Side-chain replacements in a minibinder against a Rho-GAP domain-containing protein

The starting design is an 80-residue minibinder that lays three helices against its target, a Rho-GAP domain-containing protein from Bilateria, possibly represented here by a single domain.

Target sequence: MCENWKFPEDGIYRFDASVPASLLKLWLRQLHEPLIPYDVYPRCSKASEDVNDAICIVSNDSNLLPDDNKLVLAYVIRFLQVFAAPSTVAHTKMDANNLAMVMAPNLLRSKVIDSRTVLDQAKREMSFVRLLILHWDTSFMEDVE

Starting binder sequence: KKIQKRMMRLLMKGRPNLTIEELDKIIDFNFEVAGELFEDYAEAEGKSEEKREEYKKYLEEVKKEQKKIYKKELEELKKQ

Predicted complex (target, then binder):
């Protein structure tokens, strides 16, 4: 999962079709617990429509996410932000909403499965990730990388 | 660098006795699945067979390099 990935000569593929994105999703699915832990999930779901709450959850001042989870999440979100650039979206037609839809299932999910609320939960999960793509300043990852 | 070490710590969290052999199998599986998804997409889009084979050779090299990196990280974490 390196930033120096070589893409096929035919140009930029959709996020879903890129091998780096596929490898990242598969690695995230290998974790014993989602990258956003079950204990933190309810806060993320409740913050899905409030930018300030969402950023607060992931901020360096917050103790809600363990450091490893926070930094790997920042890495993932920064990777998505590359694909969310307007010039890339113009080619792929995958905006931040589409990127969040693809990635949210790999980042967070409810521990409790309730068929009555599953669609609403999925919408909140997607919306939370979309807020992070659009609004989380991940420039601090330049120093970590 | 640090991200790879953190990802290894997260992977080990539910697998405290993770072996190099098990890690190799996880990496092999992930690359196999990702490669199959790429092949399905490339075939549906009519990409040339020569370009697809060239990219598959590149992926084998990347997989070997990732195995070296993650093996080193696993060994370092087990020493702690």
């Amino acid at each position: 999962m390196c930033e120096n990935w070589k893409f096929p000569e035919d140009g930029i593929y959709r996020f879903d079709a890129s091998v780096p994105a596929s490898l990242l999703k598969l690695w995230l699915r290998q974790l014993h617990e989602p990258l956003i832990p079950y204990d933190v999930y309810p806060r993320c779901s409740k913050a899905s429509e409030d930018v300030n709450d969402a950023i607060c959850i992931v901020s360096n001042d917050s103790n809600l996410l363990p450091d490893d989870n926070k930094l790997v999440l920042a890495y993932v979100i920064r990777f998505l932000q590359v694909f969310a650039a307007p010039s890339t979206v113009a080619h792929t037609k995958m905006d931040a909403n589409n990127l969040a839809m693809v990635m949210a299932p790999n980042l967070l999910r409810s521990k409790v499965i309730d068929s009555r609320t599953v669609l609403d939960q999925a919408k909140r999960e997607m919306s939370f990730v979309r807020l992070l793509i659009l609004h989380w300043d991940t420039s601090f990852m330049e120093d970590v990388e | 660098k640090k991200i790879q070490k953190r990802m290894m710590r997260l992977l080990m969290k539910g697998r405290p006795n993770l072996t190099i052999e098990e890690l190799d199998k996880i990496i092999d599986f992930n690359f196999e699945v990702a490669g199959e998804l790429f092949e399905d997409y490339a075939e549906a889009e009519g990409k040339s067979e020569e370009k697809r084979e060239e990219y598959k050779k590149y992926l084998e090299e990347v997989k070997k390099e990732q195995k070296k990196i993650y093996k080193k990280e696993l060994e370092e974490l087990k020493k702690q």

All structures and binding changes described here are computed predictions, not measurements.

Binder helix 1 sets I3, M7, L10 and L11 against a surface that includes target W27, L71, V72 and Y75, while its R6 and R9 form salt bridges with target D68. Helix 2 runs past target Q30, L26, L23 and V19, and helix 3 covers target W5 and P8. This design is the first reference. Each trial alters the reference and is compared with it, and only an improvement takes its place.

Trial 1 replaces G with A at position 14 and V with Q at position 62, and the binder is predicted to bind far worse. G14 only grazes target H32 in the reference, while V62 rests on target W5. The variant has no reliable pose, so crowding at position 14 cannot be distinguished from a poor match between glutamine and the tryptophan ring.

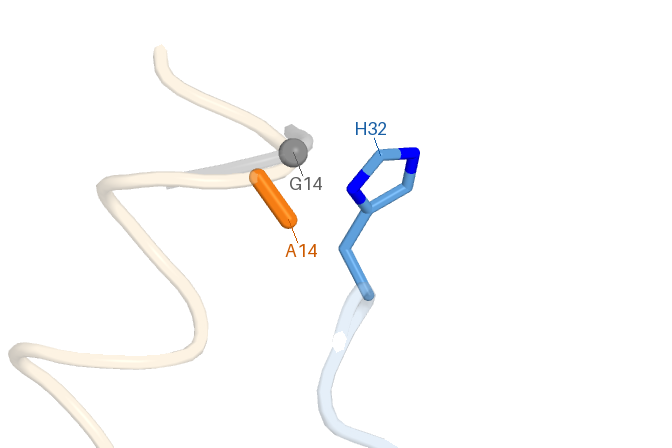
G to A at position 14, overlaid on the reference pose, with the old residue in gray, the new in orange and target H32 in blue. Each close-up shows one of several predicted models, with close polar atoms joined by dashes; the text goes by what most predictions agree on, which may be fewer bonds.

Trial 2, M to L at position 8, brings a loss of predicted affinity. Methionine lies against target W27, whereas leucine finds no steady partner, perhaps because its branched chain has less reach. The binder shifts, bringing its F38, Y41 and A42 onto target F15 without making up the loss.

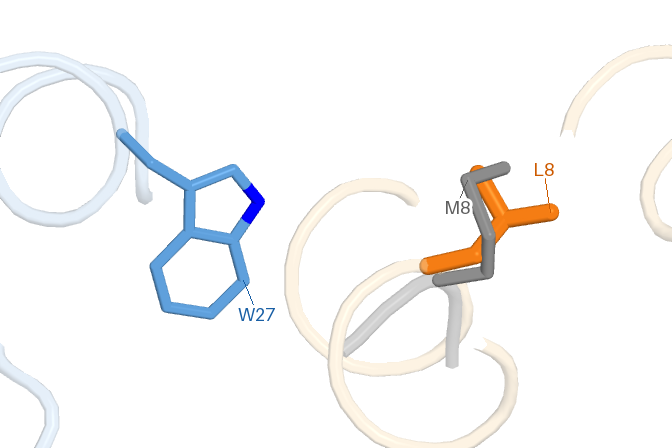
M to L at position 8, beside target W27.

Were the binder to take on R to K at position 6, as in trial 3, the expected result would be weaker binding. Arginine pairs with target D68 and lies along target L71. Lysine keeps the charge, yet the variant cannot be placed with confidence, suggesting that positive charge alone does not satisfy this site.

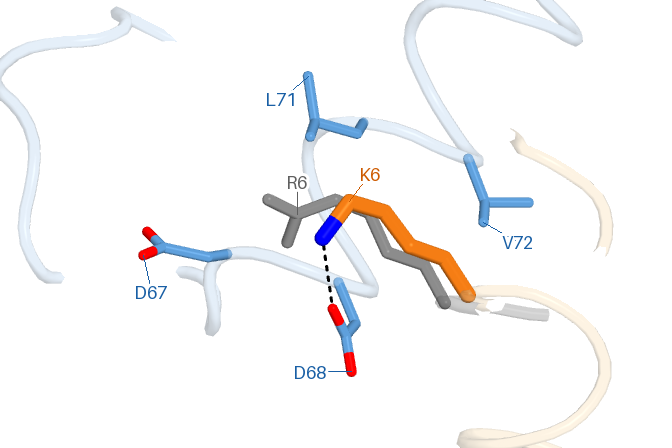
R to K at position 6, with target D67, D68, L71 and V72.

The trial 4 variant, A to L at position 34 with Y to L at position 70, is modelled to bind worse. A34 touches target L23, while the larger leucine meets target V19 instead. Position 70 stays on target W27 but loses its aromatic ring. Either the added bulk or the missing ring could be responsible.

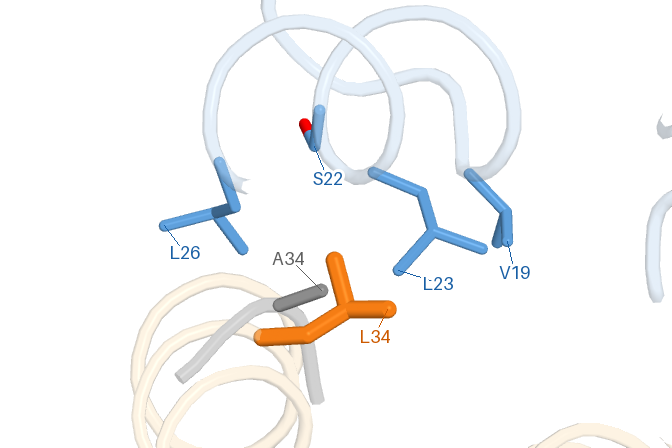
A to L at position 34, among target V19, S22, L23 and L26.

With M to N at position 8, the trial 5 binder is predicted to bind much more weakly. Methionine's contact with target W27 gives way to an uncertain pose. Both leucine and asparagine fall short here, which suggests that the ring is best met by a long, flexible, nonpolar chain.

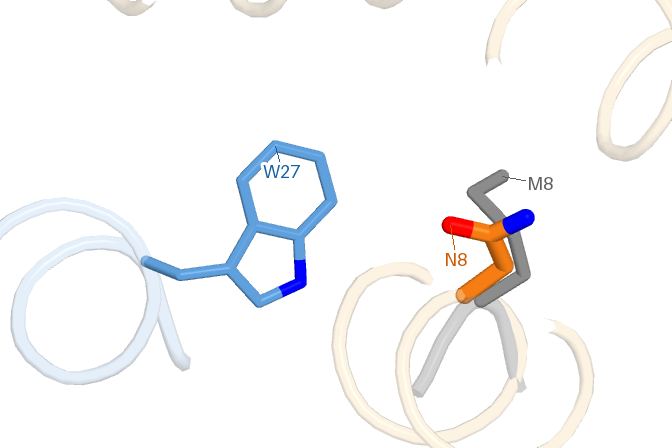
M to N at position 8, beside target W27.

Trial 6, Y to F at position 58, lowers predicted affinity. Tyrosine forms a hydrogen bond with the backbone of target K6, while phenylalanine leans on target W5. The two differ only by a hydroxyl, so that bond probably helps hold helix 3 against the target loop.

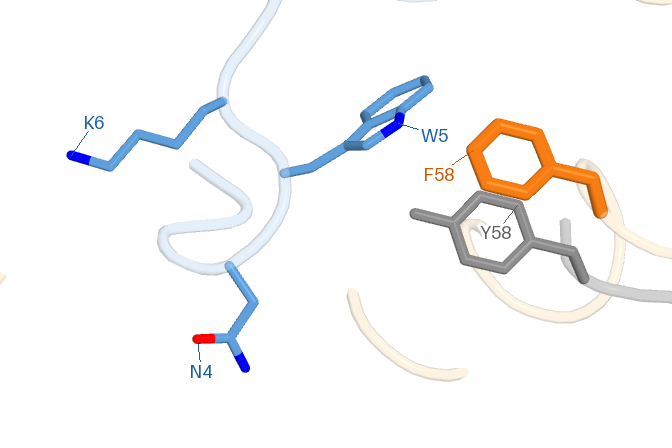
Y to F at position 58, with target N4, W5 and K6.

In trial 7, replacing L with W at position 11 would be expected to weaken binding. Tryptophan keeps leucine's contacts with target W27 and Q30 and adds target L31, but the pose shifts. Binder I26 leaves target Q30, which gains a hydrogen bond from binder N30. The large ring seems to fit only by disturbing its surroundings.

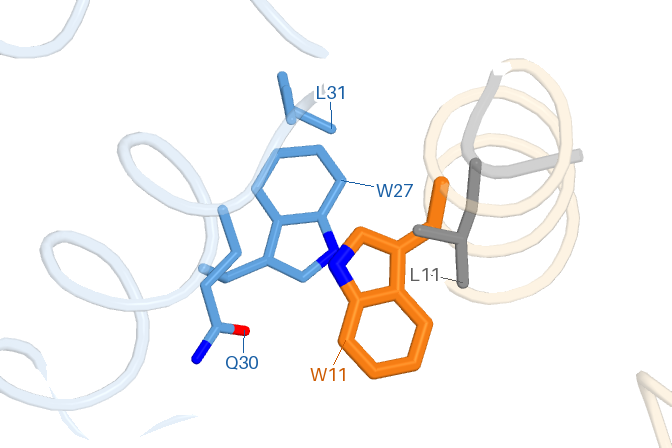
L to W at position 11, with target W27, Q30 and L31.

The trial 8 variant, L to I at position 10 with F to G at position 38, is computed to bind worse. Isoleucine retains target D68, N69 and V72 and adds target L31. Glycine gives up phenylalanine's packing on target P8 and V19, merely brushing target F15, and the binder moves. The missing ring is a plausible cause, although neither replacement is tested alone.

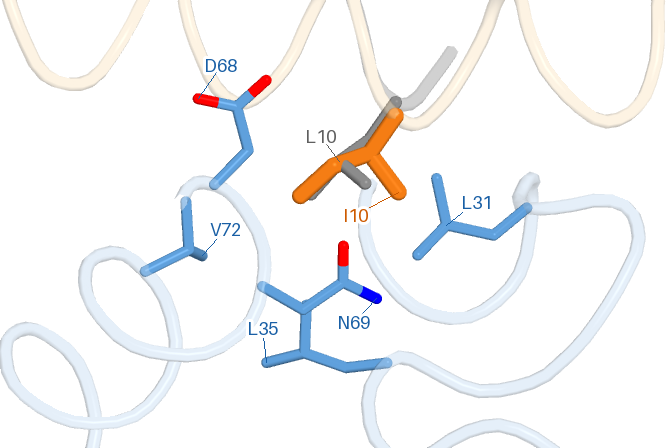
L to I at position 10, among target L31, L35, D68, N69 and V72.

With I to W at position 3 and Y to W at position 70, the trial 9 binder is predicted to bind far better. I3 contacts target L71, Y75, M141 and V144, whereas W3 reaches target M1 and L24 and both touches and hydrogen bonds to target Y75. Position 70 remains on target W27. Binder M7 gains target L28 and L31, and binder I26 gains target W27, though binder R15 loses its bond to the backbone of target Q30. Tryptophan's broad face and hydrogen-bond donor may suit this largely nonpolar surface, but the credit belongs to the pair. Both are carried forward in the new reference.

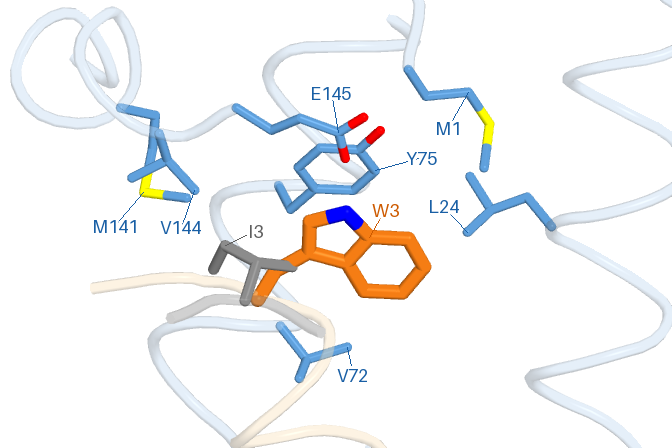
I to W at position 3, with target residues including M1, L24, Y75 and V144.

Trial 10, L to A at position 10 with R to L at position 15, brings a large loss of predicted affinity. In the reference, L10 nestles among target D68, N69 and V72, and R15 hydrogen bonds to target Q30. Alanine fills less space and leucine's side chain cannot make that bond. Either may matter, but the variant has no dependable pose to inspect.

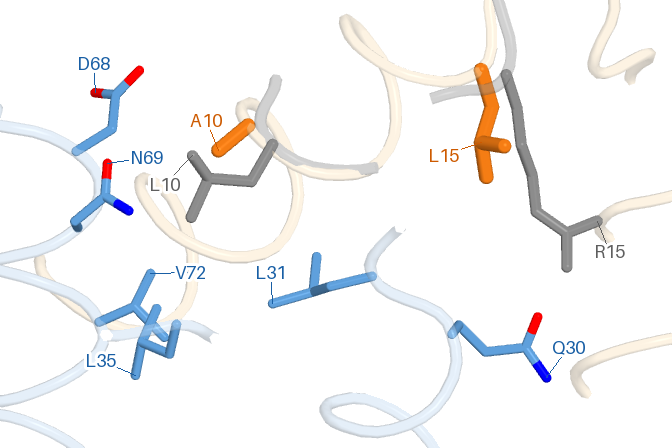
L to A at position 10 and R to L at position 15, overlaid on the reference pose near target Q30, D68, N69 and V72.

Were the binder to adopt L to W at position 11 and K to N at position 51, as in trial 11, predicted binding would fall sharply. Unlike leucine, W11 misses target W27, although it keeps target Q30 and L31 and hydrogen bonds to the former. N51 loses lysine's faint contact with target E9. The pose shifts and binder L23 also leaves target W27, again suggesting that tryptophan is too bulky at position 11.

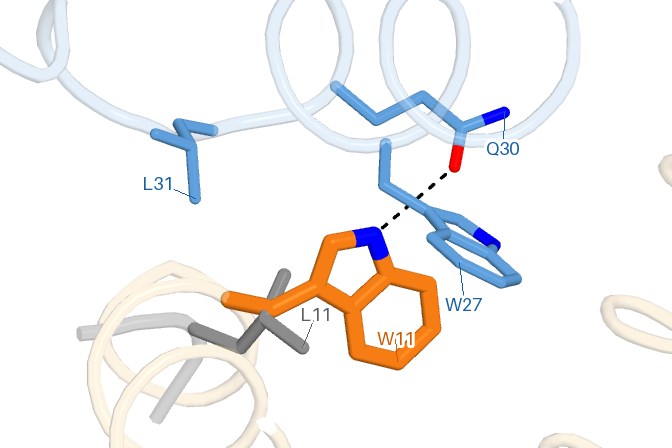
L to W at position 11, beside target W27, Q30 and L31.

The trial 12 variant, R to H at position 15 with L to F at position 59, is modelled to bind far worse. Histidine scarcely reaches target Q30, losing arginine's hydrogen bond. Phenylalanine keeps leucine's partners, target W5 and V19, but binder Y58 loses its contact with that tryptophan. Shorter reach at one site and crowding at the other may both contribute.

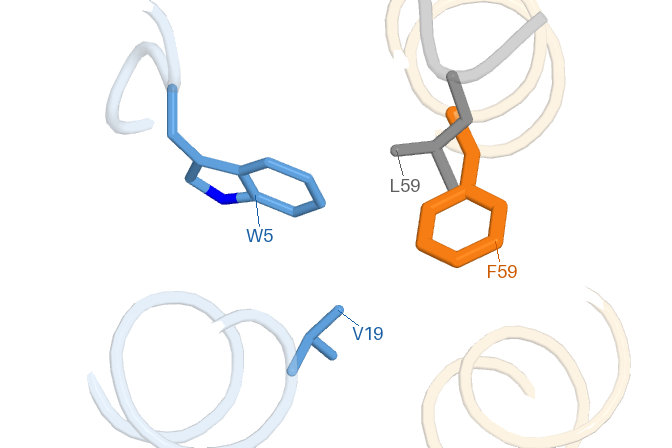
L to F at position 59, with target W5 and V19.

With L to N at position 10, the trial 13 binder is expected to bind far worse. Leucine sits against target D68, N69 and V72, while the asparagine variant has no trustworthy placement. The side chains are similar in size, so nonpolar character appears important despite the polar neighbours.

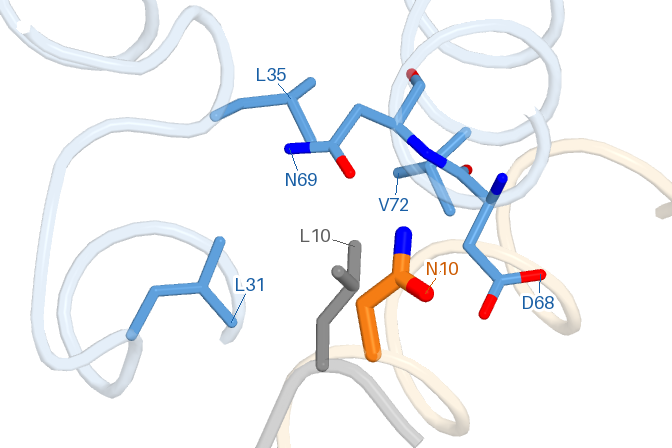
L to N at position 10, overlaid on the reference pose among target L31, L35, D68, N69 and V72.

Trial 14, W to I at position 3 with F to H at position 31, causes a steep drop in predicted affinity. Isoleucine returns to target L71, Y75 and M141, surrendering target M1 and L24 and the hydrogen bond to target Y75. H31 keeps target L23 but loses target W5. This is consistent with a valuable role for binder W3, though the more polar histidine may share the blame.

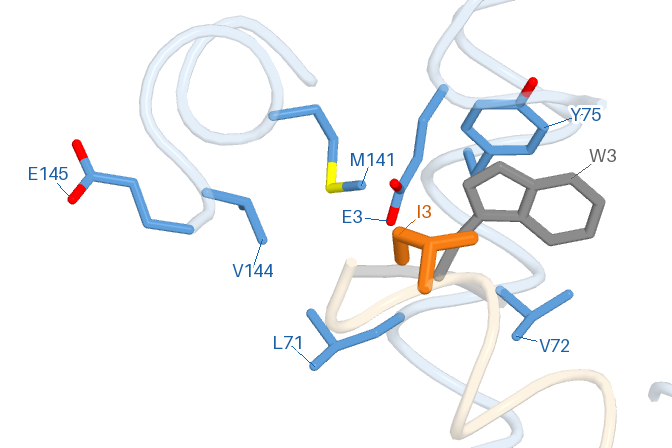
W to I at position 3, with target residues including L71, V72, Y75 and M141.

In trial 15, replacing Q with L at position 4 would be expected to weaken binding greatly. Glutamine hydrogen bonds to target E145, whereas leucine makes no lasting contact. Binder W3 also loses target L24, and binder L11 loses target L31. The amide may therefore steady the packing of helix 1 as well as supplying its own bond.

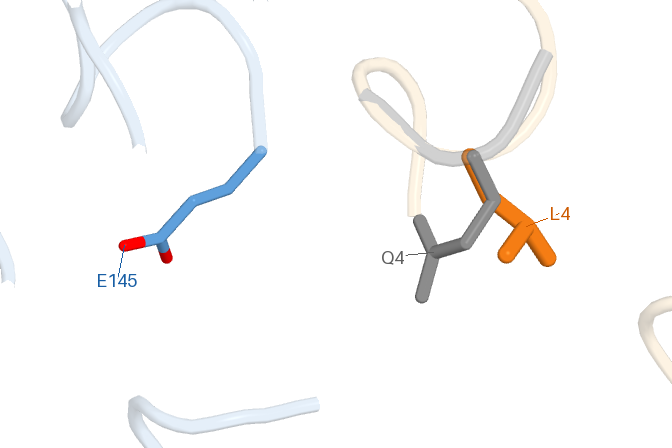
Q to L at position 4, beside target E145.

The trial 16 variant, R to F at position 6, is predicted to bind better. Phenylalanine gives up the salt bridge to target D68, keeps target L71 and adds target V144. Binder K1 and K2 engage target E145 through a backbone hydrogen bond and a salt bridge, respectively, and binder W3 gains target V72. Taken with the lysine result, this suggests that a flat group able to pack matters more here than charge. The variant becomes the reference.

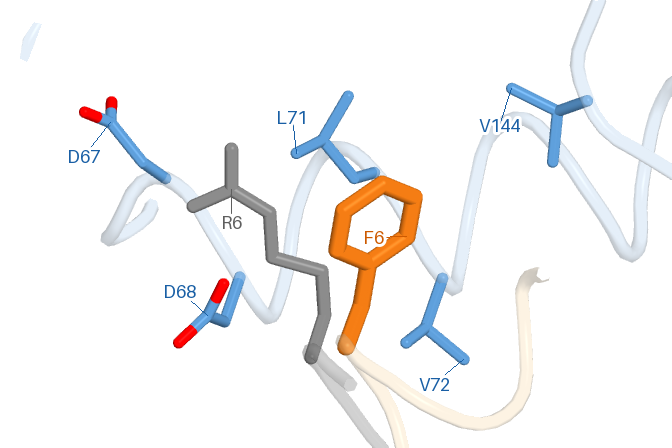
R to F at position 6, with target D67, D68, L71, V72 and V144.

With Y to E at position 41 and E to M at position 45, the trial 17 binder is computed to bind better. Position 41 moves from target F15 to target A17, and methionine reaches target Y13 where glutamate has no steady partner. Binder F38 gains target P8 and V19, and binder Y55 bonds to the backbone of target K6. The pair may seat helix 2 more snugly along the target loop, and both replacements enter the reference.

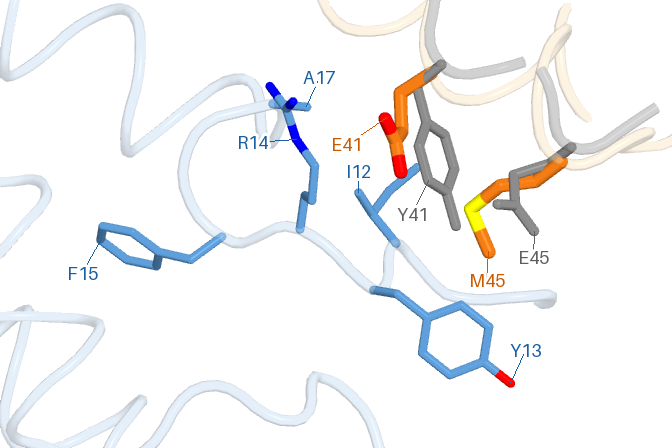
Y to E at position 41 and E to M at position 45, with target I12, Y13, R14, F15 and A17.

Trial 18, E to Y at position 41 with W to F at position 70, gives a large loss of predicted affinity. Tyrosine loses glutamate's contact with target A17, while phenylalanine still meets target W27 with a smaller ring. Binder K1 and K2 lose their bonds to target E145, and binder W3 leaves target V72. The local contacts do not explain these distant losses or single out either replacement.

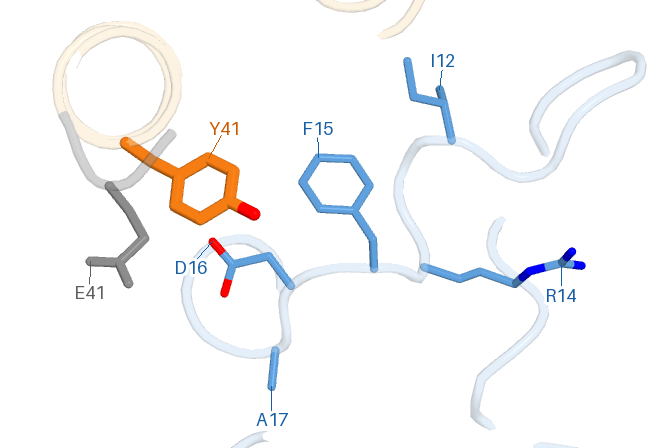
E to Y at position 41, with target I12, R14, F15, D16 and A17.

The best design overall is the trial 17 variant, carrying W3, F6, E41, M45 and W70. Its interface is confidently modelled, and it is predicted to bind far better than the starting design.

Final binder sequence: KKWQKFMMRLLMKGRPNLTIEELDKIIDFNFEVAGELFEDEAEAMGKSEEKREEYKKYLEEVKKEQKKIWKKELEELKKQ

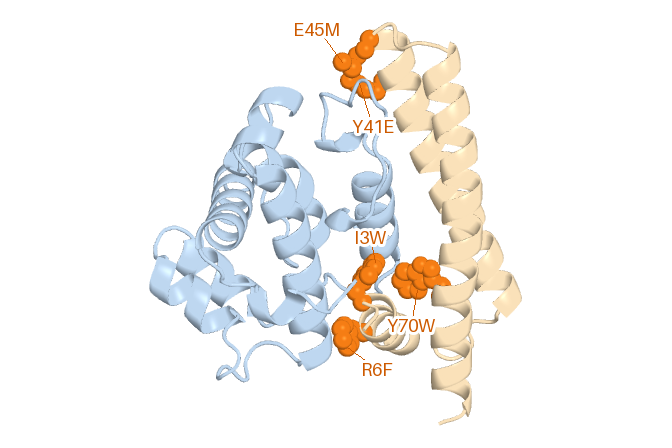
The final complex, with the target pale blue, the binder pale orange and side chains that differ from the start as orange spheres.

For this target, the predictions favor a nonpolar face on binder helix 1, with tryptophan at 3, phenylalanine at 6, methionine at 7 and 8, and leucine at 10 and 11. Binder W70 helps cover target W27, while binder F38, E41, M45, L59 and V62 meet the stretch from target W5 to V19. Several of these preferences rest on paired replacements or on contacts alone. The favored polar side chains are glutamine at 4 near target E145, arginine at 15 for target Q30, and tyrosine at 58 for the backbone of target K6. The predictions disfavor removing those hydrogen-bonding groups, placing lysine at 6, shortening the side chain at 8, making position 10 polar, or forcing tryptophan into position 11.